The target is the bacterial small ribosomal subunit protein uS9.

Target sequence: MATQKYFYGTGKRKSAIARVRLYSGNKPGGVTVNGKPLQEAIPVEIWQKSATRPLEILEISDNVSIVAKTHGGGISGQADALSLGISRALIKMDPAFRKKLKTKGLLTRDSRVKESKKYGLKRARKAQQFTKR

Starting binder: ESEEERRKREAREALEQQLEDNLGFLPELEAMLEQYKGRSAKMERLVRRVMAEVRREIRENIRKIAALQ

In silico complex, binder last:
Amino acid sequence: MATQKYFYGTGKRKSAIARVRLYSGNKPGGVTVNGKPLQEAIPVEIWQKSATRPLEILEISDNVSIVAKTHGGGISGQADALSLGISRALIKMDPAFRKKLKTKGLLTRDSRVKESKKYGLKRARKAQQFTKR
Amino acid sequence: ESEEERRKREAREALEQQLEDNLGFLPELEAMLEQYKGRSAKMERLVRRVMAEVRREIRENIRKIAALQ
């Protein structure tokens, strides 16, 4: 798992932050949050559905696995942050998904991430900056 | 390319991806920190905790990449 390639997405909602790794494959996937199944991490069904809605809309729940870390917020905020992070990871996997996800209202704050991604991707990593702090 | 060499290359590429992801997230966390600094001690503490975790992951990413050389 740690050596597999994945698609990365982050989301923030109120006081919740989600970091999402999306692994594509042919085995039944699941959503793991902070080392627990989604149903344990977010024990309210409507928010479980909110978190996984991007997967349901694209009909790919059986083709991907989600491993995520969430920080802060309540379970509602975490579910929304997860949904956004999953949506952003899906767009990295296939940019064609952007149109459908946007039409369904699942990409509410993506413009700020573009600037950060561009900056991070454009700047070559500086070994001394990695180790100075 | 041998099987062992392919495994090392794929492991290195995954670690490099993790490193780039973490480096790209730090500016976003820094912006959040500035937004909450002096306004919400709770959120400032949360953002600082996430930043510390991301920085630790960067150091581990670098160390593991070097070990695969």
């Amino acid at each position: 798992m740690a050596t597999q390639k994945y698609f990365y997405g982050t989301g923030k909602r109120k006081s919740a932050i989600a970091r999402v790794r999306l692994y594509s494959g042919n085995k039944p996937g699941g959503v793991t949050v902070n080392g627990k199944p989604l149903q344990e991490a977010i024990p309210v069904e409507i928010w479980q559905k909110s978190a996984t809605r991007p997967l349901e809309i694209l009909e790919i729940s059986d083709n991907v696995s989600i491993v995520a870390k969430t920080h802060g917020g309540g379970i509602s905020g975490q579910a929304d942050a997860l949904s956004l992070g999953i949506s952003r990871a899906l767009i990295k996997m296939d940019p064609a998904f952007r149109k459908k996800l946007k039409t369904k209202g699942l990409l509410t704050r993506d413009s700020r991430v573009k600037e950060s991604k561009k900056y991070g991707l454009k700047r070559a990593r500086k070994a001394q900056q990695f180790t100075k702090r | 390319e041998s099987e062992e060499e392919r495994r090392k290359r794929e492991a290195r590429e995954a670690l490099e991806q993790q490193l780039e992801d973490n480096l790209g997230f730090l500016p976003e966390l820094e912006a959040m920190l500035e937004q909450y600094k002096g306004r919400s001690a709770k959120m400032e503490r949360l953002v600082r905790r996430v930043m510390a975790e991301v920085r630790r992951e960067i150091r581990e990413n670098i160390r593991k990449i070097a070990a695969l050389q």

All structures here are computed, and each change in binding reflects how a prediction model judges that variant's interface, with nothing measured.

What does A14L+Q35E do to the starting binder? Both sit in its first helix, where A14 rests against the target's T3 and Q4, and Q35 has no lasting contact.

Prediction: The modelled interface improves, and both replacements are kept. L14 reaches the target's Q4 and Y6, E35 forms a salt bridge with its K12, and binder E28 gains a hydrogen bond to target T10. Either the larger hydrophobic side chain or the new charge pair could be responsible.

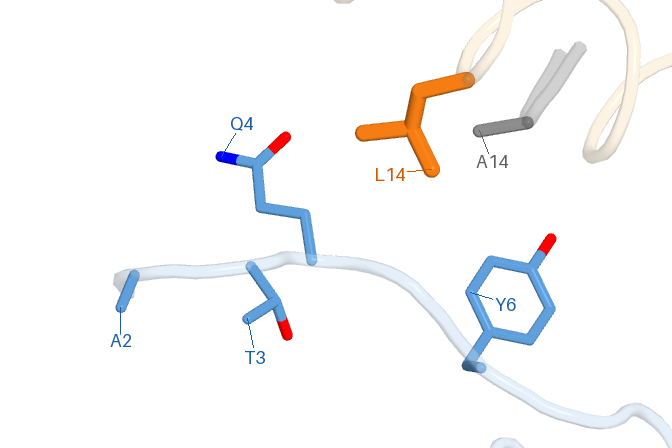
A14L near target A2, T3, Q4 and Y6, with the old side chain gray, the new one orange and target residues blue. Here and below, any dashes link polar atoms that lie close in one sampled model; the text goes by what most predictions agree on, which may be fewer bonds.

How does L14I+L23N+F25Y+I58K compare? L14 touches the target's Q4 and Y6, and F25 covers its T10, I17 and R19. L23 and second-helix I58 make no steady contact.

Prediction: Predicted affinity falls sharply, and the binder cannot be placed reliably. Making L23 and I58 polar might weaken the packing between its helices, but no replacement is tested alone.

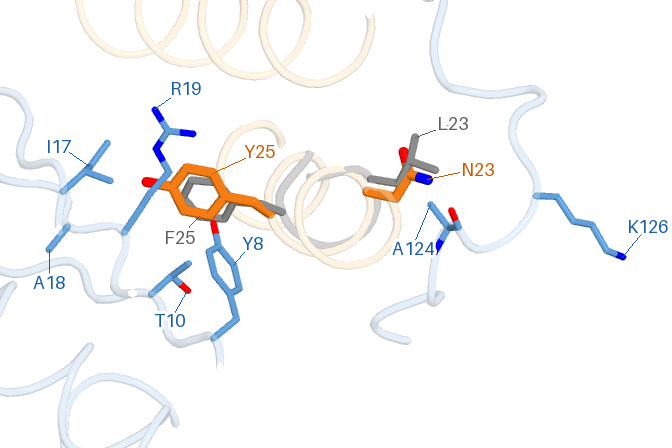
F25Y and L23N overlaid near target Y8, T10, I17, A18, R19, A124 and K126.

What about D21N alone? Binder D21 hydrogen-bonds to target Y6 and lies against Y8.

Prediction: The modelled interface deteriorates greatly, leaving the binding position uncertain. Asparagine keeps the size but removes a negative charge, which may matter against this basic target.

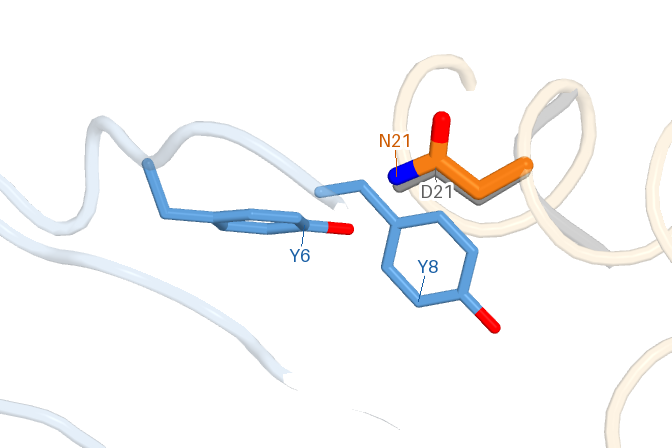
D21N overlaid near target Y6 and Y8.

Where does E28L+L29D lead? Binder E28 hydrogen-bonds to target T10, while L29 only grazes target I17.

Prediction: There is a steep fall in predicted affinity, with no dependable placement. Leucine cannot make E28's hydrogen bond, and aspartate may put a charge beside a hydrophobic patch.

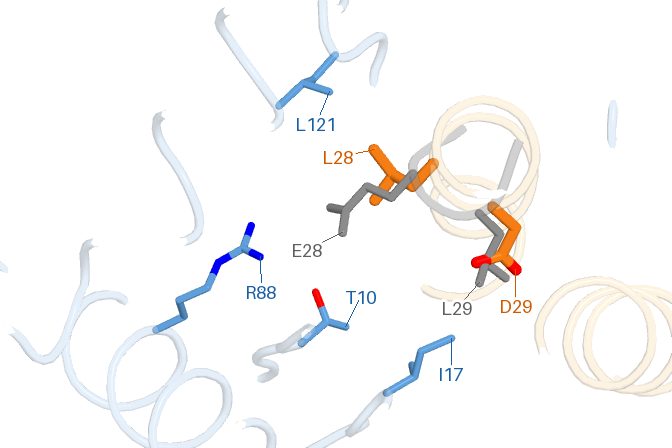
E28L and L29D overlaid near target T10, I17, R88 and L121.

What happens with D21N+F25E? Binder D21 still meets the target's Y6 and Y8, and F25 its T10, I17 and R19.

Prediction: Predicted affinity rises, making this the best design so far. The binder shifts: N21 hydrogen-bonds to the backbone of target Y6, and E25 lies against target Y8 and pairs with R19. Binder E28 also gains a salt bridge to target K92. Since D21N alone did badly, F25E makes the difference here, perhaps by restoring negative charge where an arginine can use it.

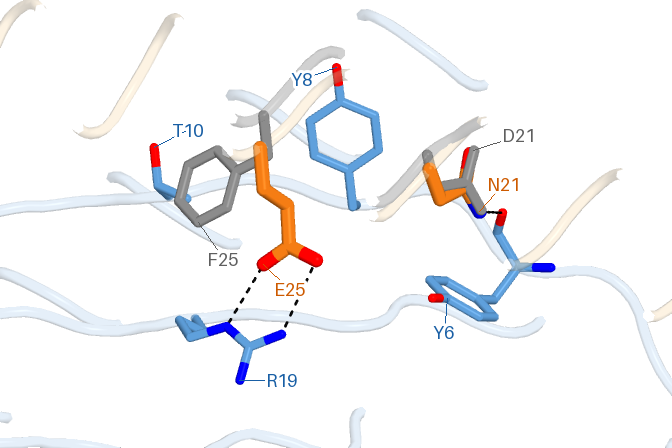
F25E and D21N overlaid near target Y6, Y8, T10 and R19.

How does N21M fare on this new base? Binder N21 touches target Y6 and Y8 and hydrogen-bonds to the Y6 backbone.

Prediction: The modelled interface deteriorates severely, and no trustworthy arrangement emerges. Methionine is longer and lacks the amide, so it probably cannot anchor the helix to that backbone.

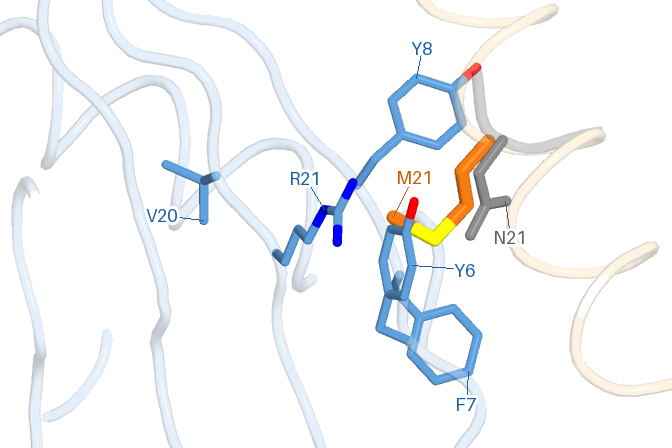
N21M overlaid near target Y6, F7, Y8, V20 and R21.

And N21S+M32I? Binder N21 holds the target's Y6 backbone, while M32 spreads over its T10, G11, K12 and I17.

Prediction: Predicted affinity falls a long way. S21 still touches both target tyrosines but loses the hydrogen bond, and I32 retains only target K12. Serine may be too short, and branched isoleucine may lack methionine's flexible reach.

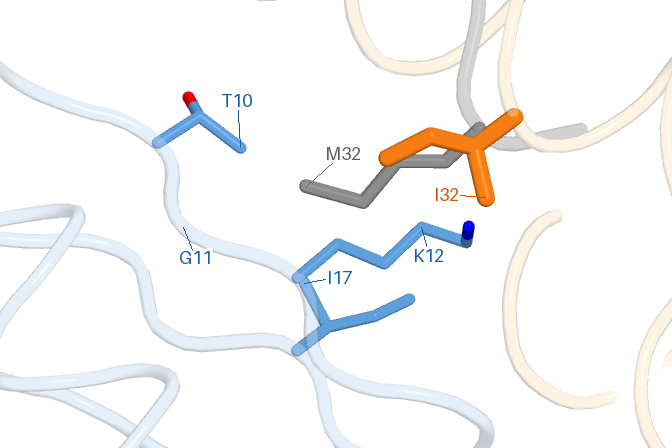
M32I near target T10, G11, K12 and I17.

What follows from L14R+L15M+N21Q+Y36N? L14 rests on target Q4 and K5, L15 has no steady partner, and N21 bonds to the target's Y6 backbone. Y36 lies against target K12 and hydrogen-bonds to the K14 backbone.

Prediction: A large deterioration of the modelled interface comes with a shift in position. R14 and M15 hold nothing, N36 scarcely reaches target K12, and Q21 bonds to target R21 instead of Y6. Binder Q17 also lets go of the Y6 backbone, so the loss is probably shared among several sites.

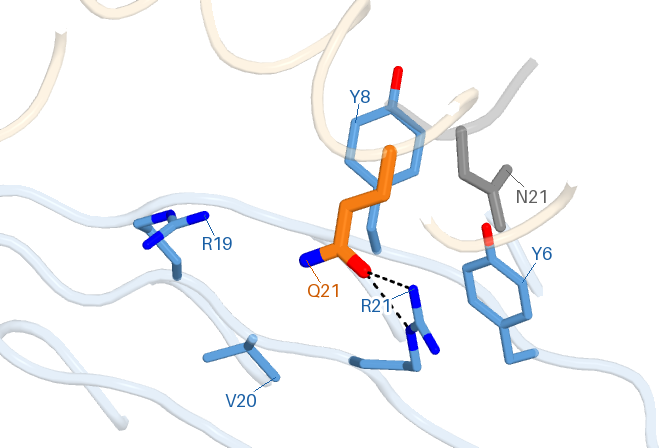
N21Q near target Y6, Y8, R19, V20 and R21.

What is the effect of Q17N+E35D+E53Q+E57R? Q17 touches target K5 and bonds to the Y6 backbone, and E35 pairs with target K12. In the second helix, E53 and E57 form salt bridges with target R19 and K69; E53 also bonds to target H71, and E57 pairs with target R21.

Prediction: Predicted affinity falls heavily, and the binder moves. D35 keeps its salt bridge, but N17 loses its hydrogen bond, Q53 only brushes target R19, and R57 sits near the like-charged target R21. Removing the acids that face this basic cluster is a likely cause.

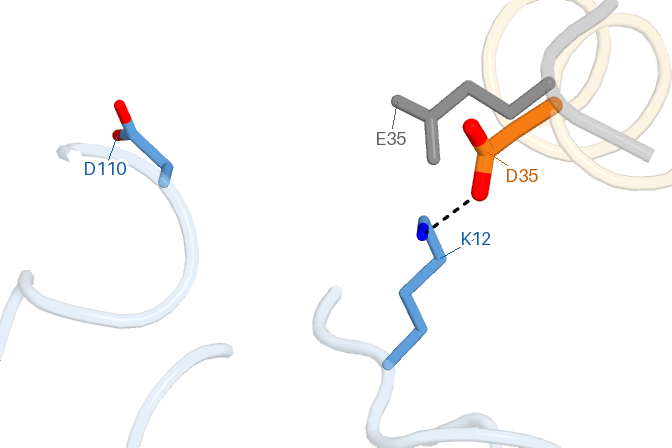
E35D near target K12 and D110.

What does L14E+V47L bring? L14 contacts target Q4 and K5, and second-helix V47 contacts target I17.

Prediction: The modelled interface deteriorates. E14 keeps only target Q4 and forms no salt bridge. L47 still meets target I17, but binder M32 no longer does, possibly because the larger leucine crowds it.

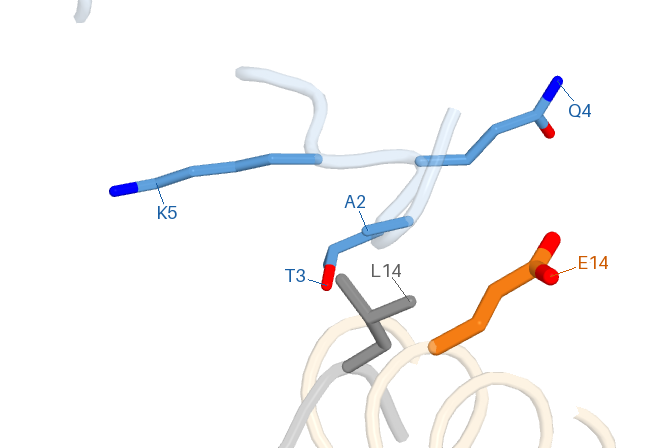
L14E near target A2, T3, Q4 and K5.

How about L15E+E53R? L15 has no lasting target contact, whereas E53 engages the target's R19, K69 and H71.

Prediction: Predicted affinity falls. E15 finds no partner, and R53 barely reaches target R19 and H71. Reversing the charge removes the salt bridges, which probably explains the decline.

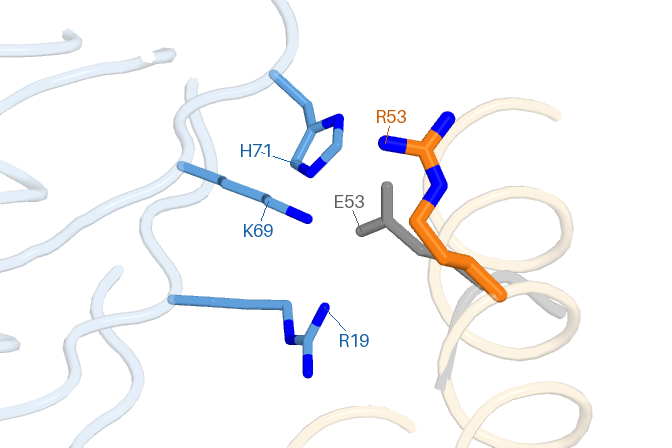
E53R near target R19, K69 and H71.

What comes of G24W+V54L? The backbone of binder G24 hydrogen-bonds to target Y8, and V54 rests against target R19.

Prediction: The modelled interface deteriorates badly, with no convincing binding position. Glycine lets the helix approach target Y8 closely, and tryptophan may not fit there, though V54L could also contribute.

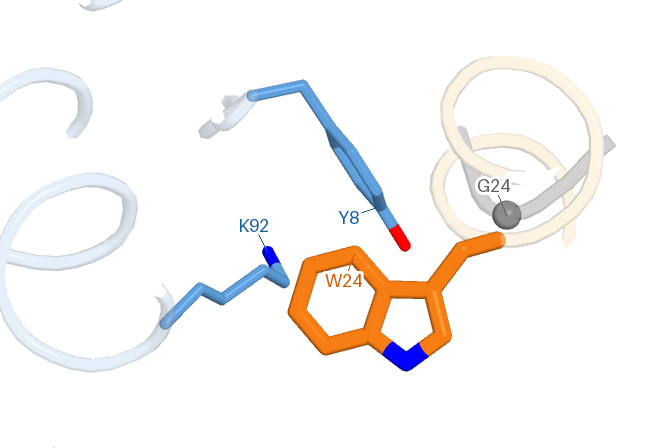
G24W overlaid near target Y8 and K92.

What does Q18H change? Binder Q18, in the first helix, lies against target Y6.

Prediction: Predicted affinity rises, and H18 is carried forward. It keeps the contact with target Y6 and adds a hydrogen bond to the target's Q4 backbone. Its ring seems suited to meeting a tyrosine while presenting a polar nitrogen.

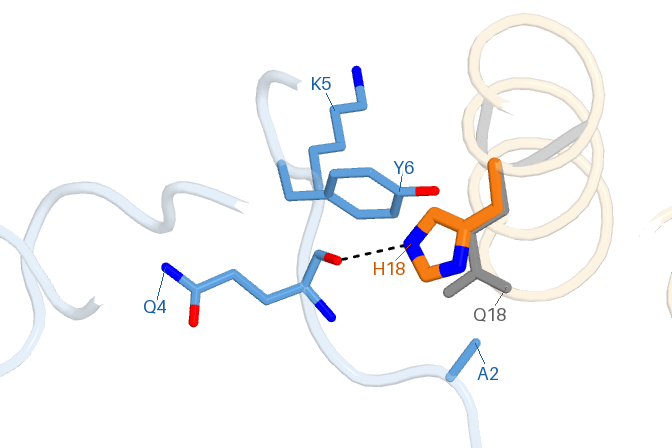
Q18H near target A2, Q4, K5 and Y6.

How does A11E+P27G+L29F+I62R perform? None of these binder residues currently holds a steady target contact; I62 is in the second helix and the rest are in the first.

Prediction: The modelled interface improves, so all four join the best design so far. E11 hydrogen-bonds to target T3, and F29 covers target T10, I17 and R19, the patch F25 once occupied. G27 and R62 stay clear. Binder E28 gains a bond to target Y8, while Q17 loses its bond to the Y6 backbone. The aromatic packing is a plausible contributor, but is not isolated.

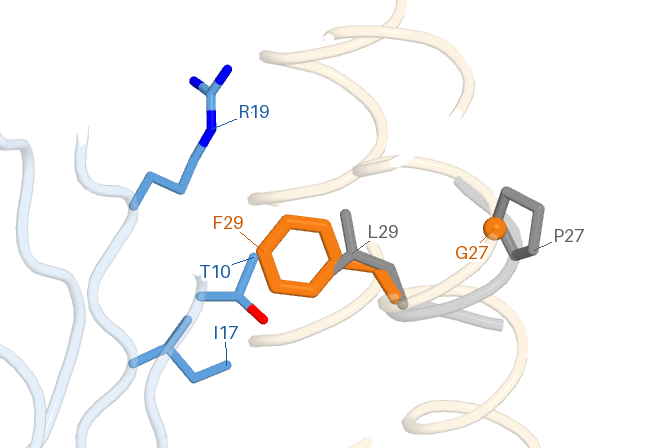
L29F and P27G overlaid near target T10, I17 and R19.

What results from L14Y+H18M+E35Q+R39L? L14 touches target T3 and K5, H18 bonds to the target's Q4 backbone, and E35 pairs with target K12. R39, in the binder's loop, has no steady partner.

Prediction: Predicted affinity falls. Y14 lies along target A2, T3 and Q4 and bonds to the A2 backbone, while L39 remains free. M18 keeps target Y6 but loses the hydrogen bond, and Q35 loses the salt bridge. These polar losses may outweigh whatever tyrosine adds.

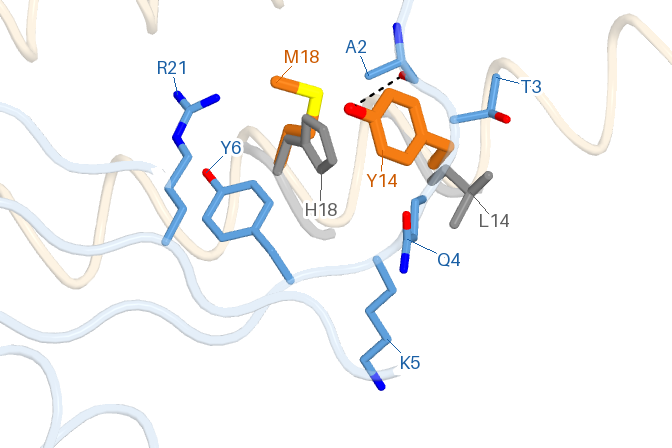
L14Y and H18M near target A2, T3, Q4, K5, Y6 and R21.

What does V50Q+V54Y do in the second helix? V50 contacts the target's I17, R19 and H71, and V54 its R19.

Prediction: The modelled interface deteriorates. Both new side chains hydrogen-bond to target R19, but binder E25 loses its salt bridge to that arginine, Q50 leaves target I17, and binder E53 loses its bond to target H71. The larger polar residues seem to displace more useful interactions.

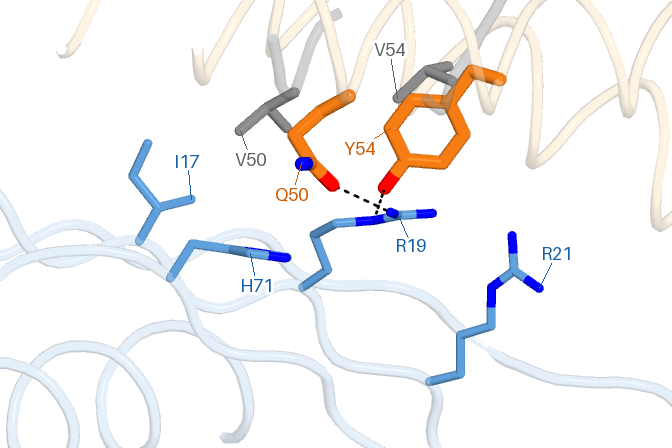
V50Q and V54Y near target I17, R19, R21 and H71.

The best design overall carries A11E+A14L+Q18H+D21N+F25E+P27G+L29F+Q35E+I62R. Its predicted affinity is far above the starting binder's, and its interface is modelled with confidence.

Final binder: ESEEERRKREERELLEQHLENNLGELGEFEAMLEEYKGRSAKMERLVRRVMAEVRREIRENRRKIAALQ

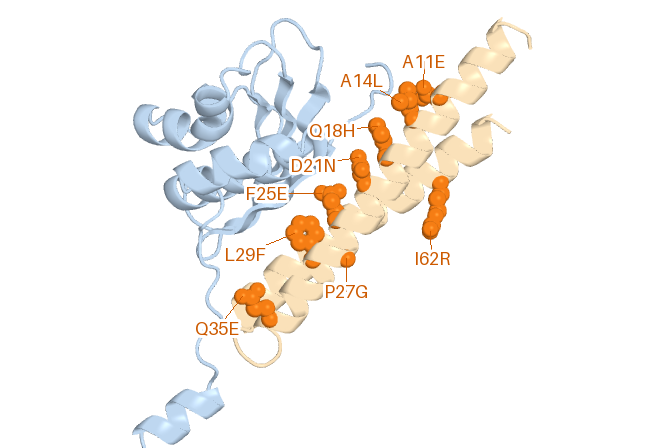
The final complex, with the target pale blue, the binder pale orange and side chains that differ from the start as orange spheres.

The predictions favor a binder that meets this target's basic residues with acids: E25, E53 and E57 around target R19, with the latter pair also reaching K69, E28 at target K92, and E35 at target K12. They favor hydrophobic cover for target I17 and its surroundings from binder F29, M32, L46 and V50, with compact V54 against target R19. Near the target's N-terminus, they favor leucine at binder position 14 and side chains that hydrogen-bond to the target's backbone: histidine at 18, and asparagine at 21 when E25 accompanies it.

They argue against positive charge at binder positions 53 and 57 and against exchanging that asparagine for methionine, serine or glutamine. Bulk at 24, isoleucine at 32 and large polar side chains at 50 and 54 also look best avoided, although most of these warnings come from combined replacements.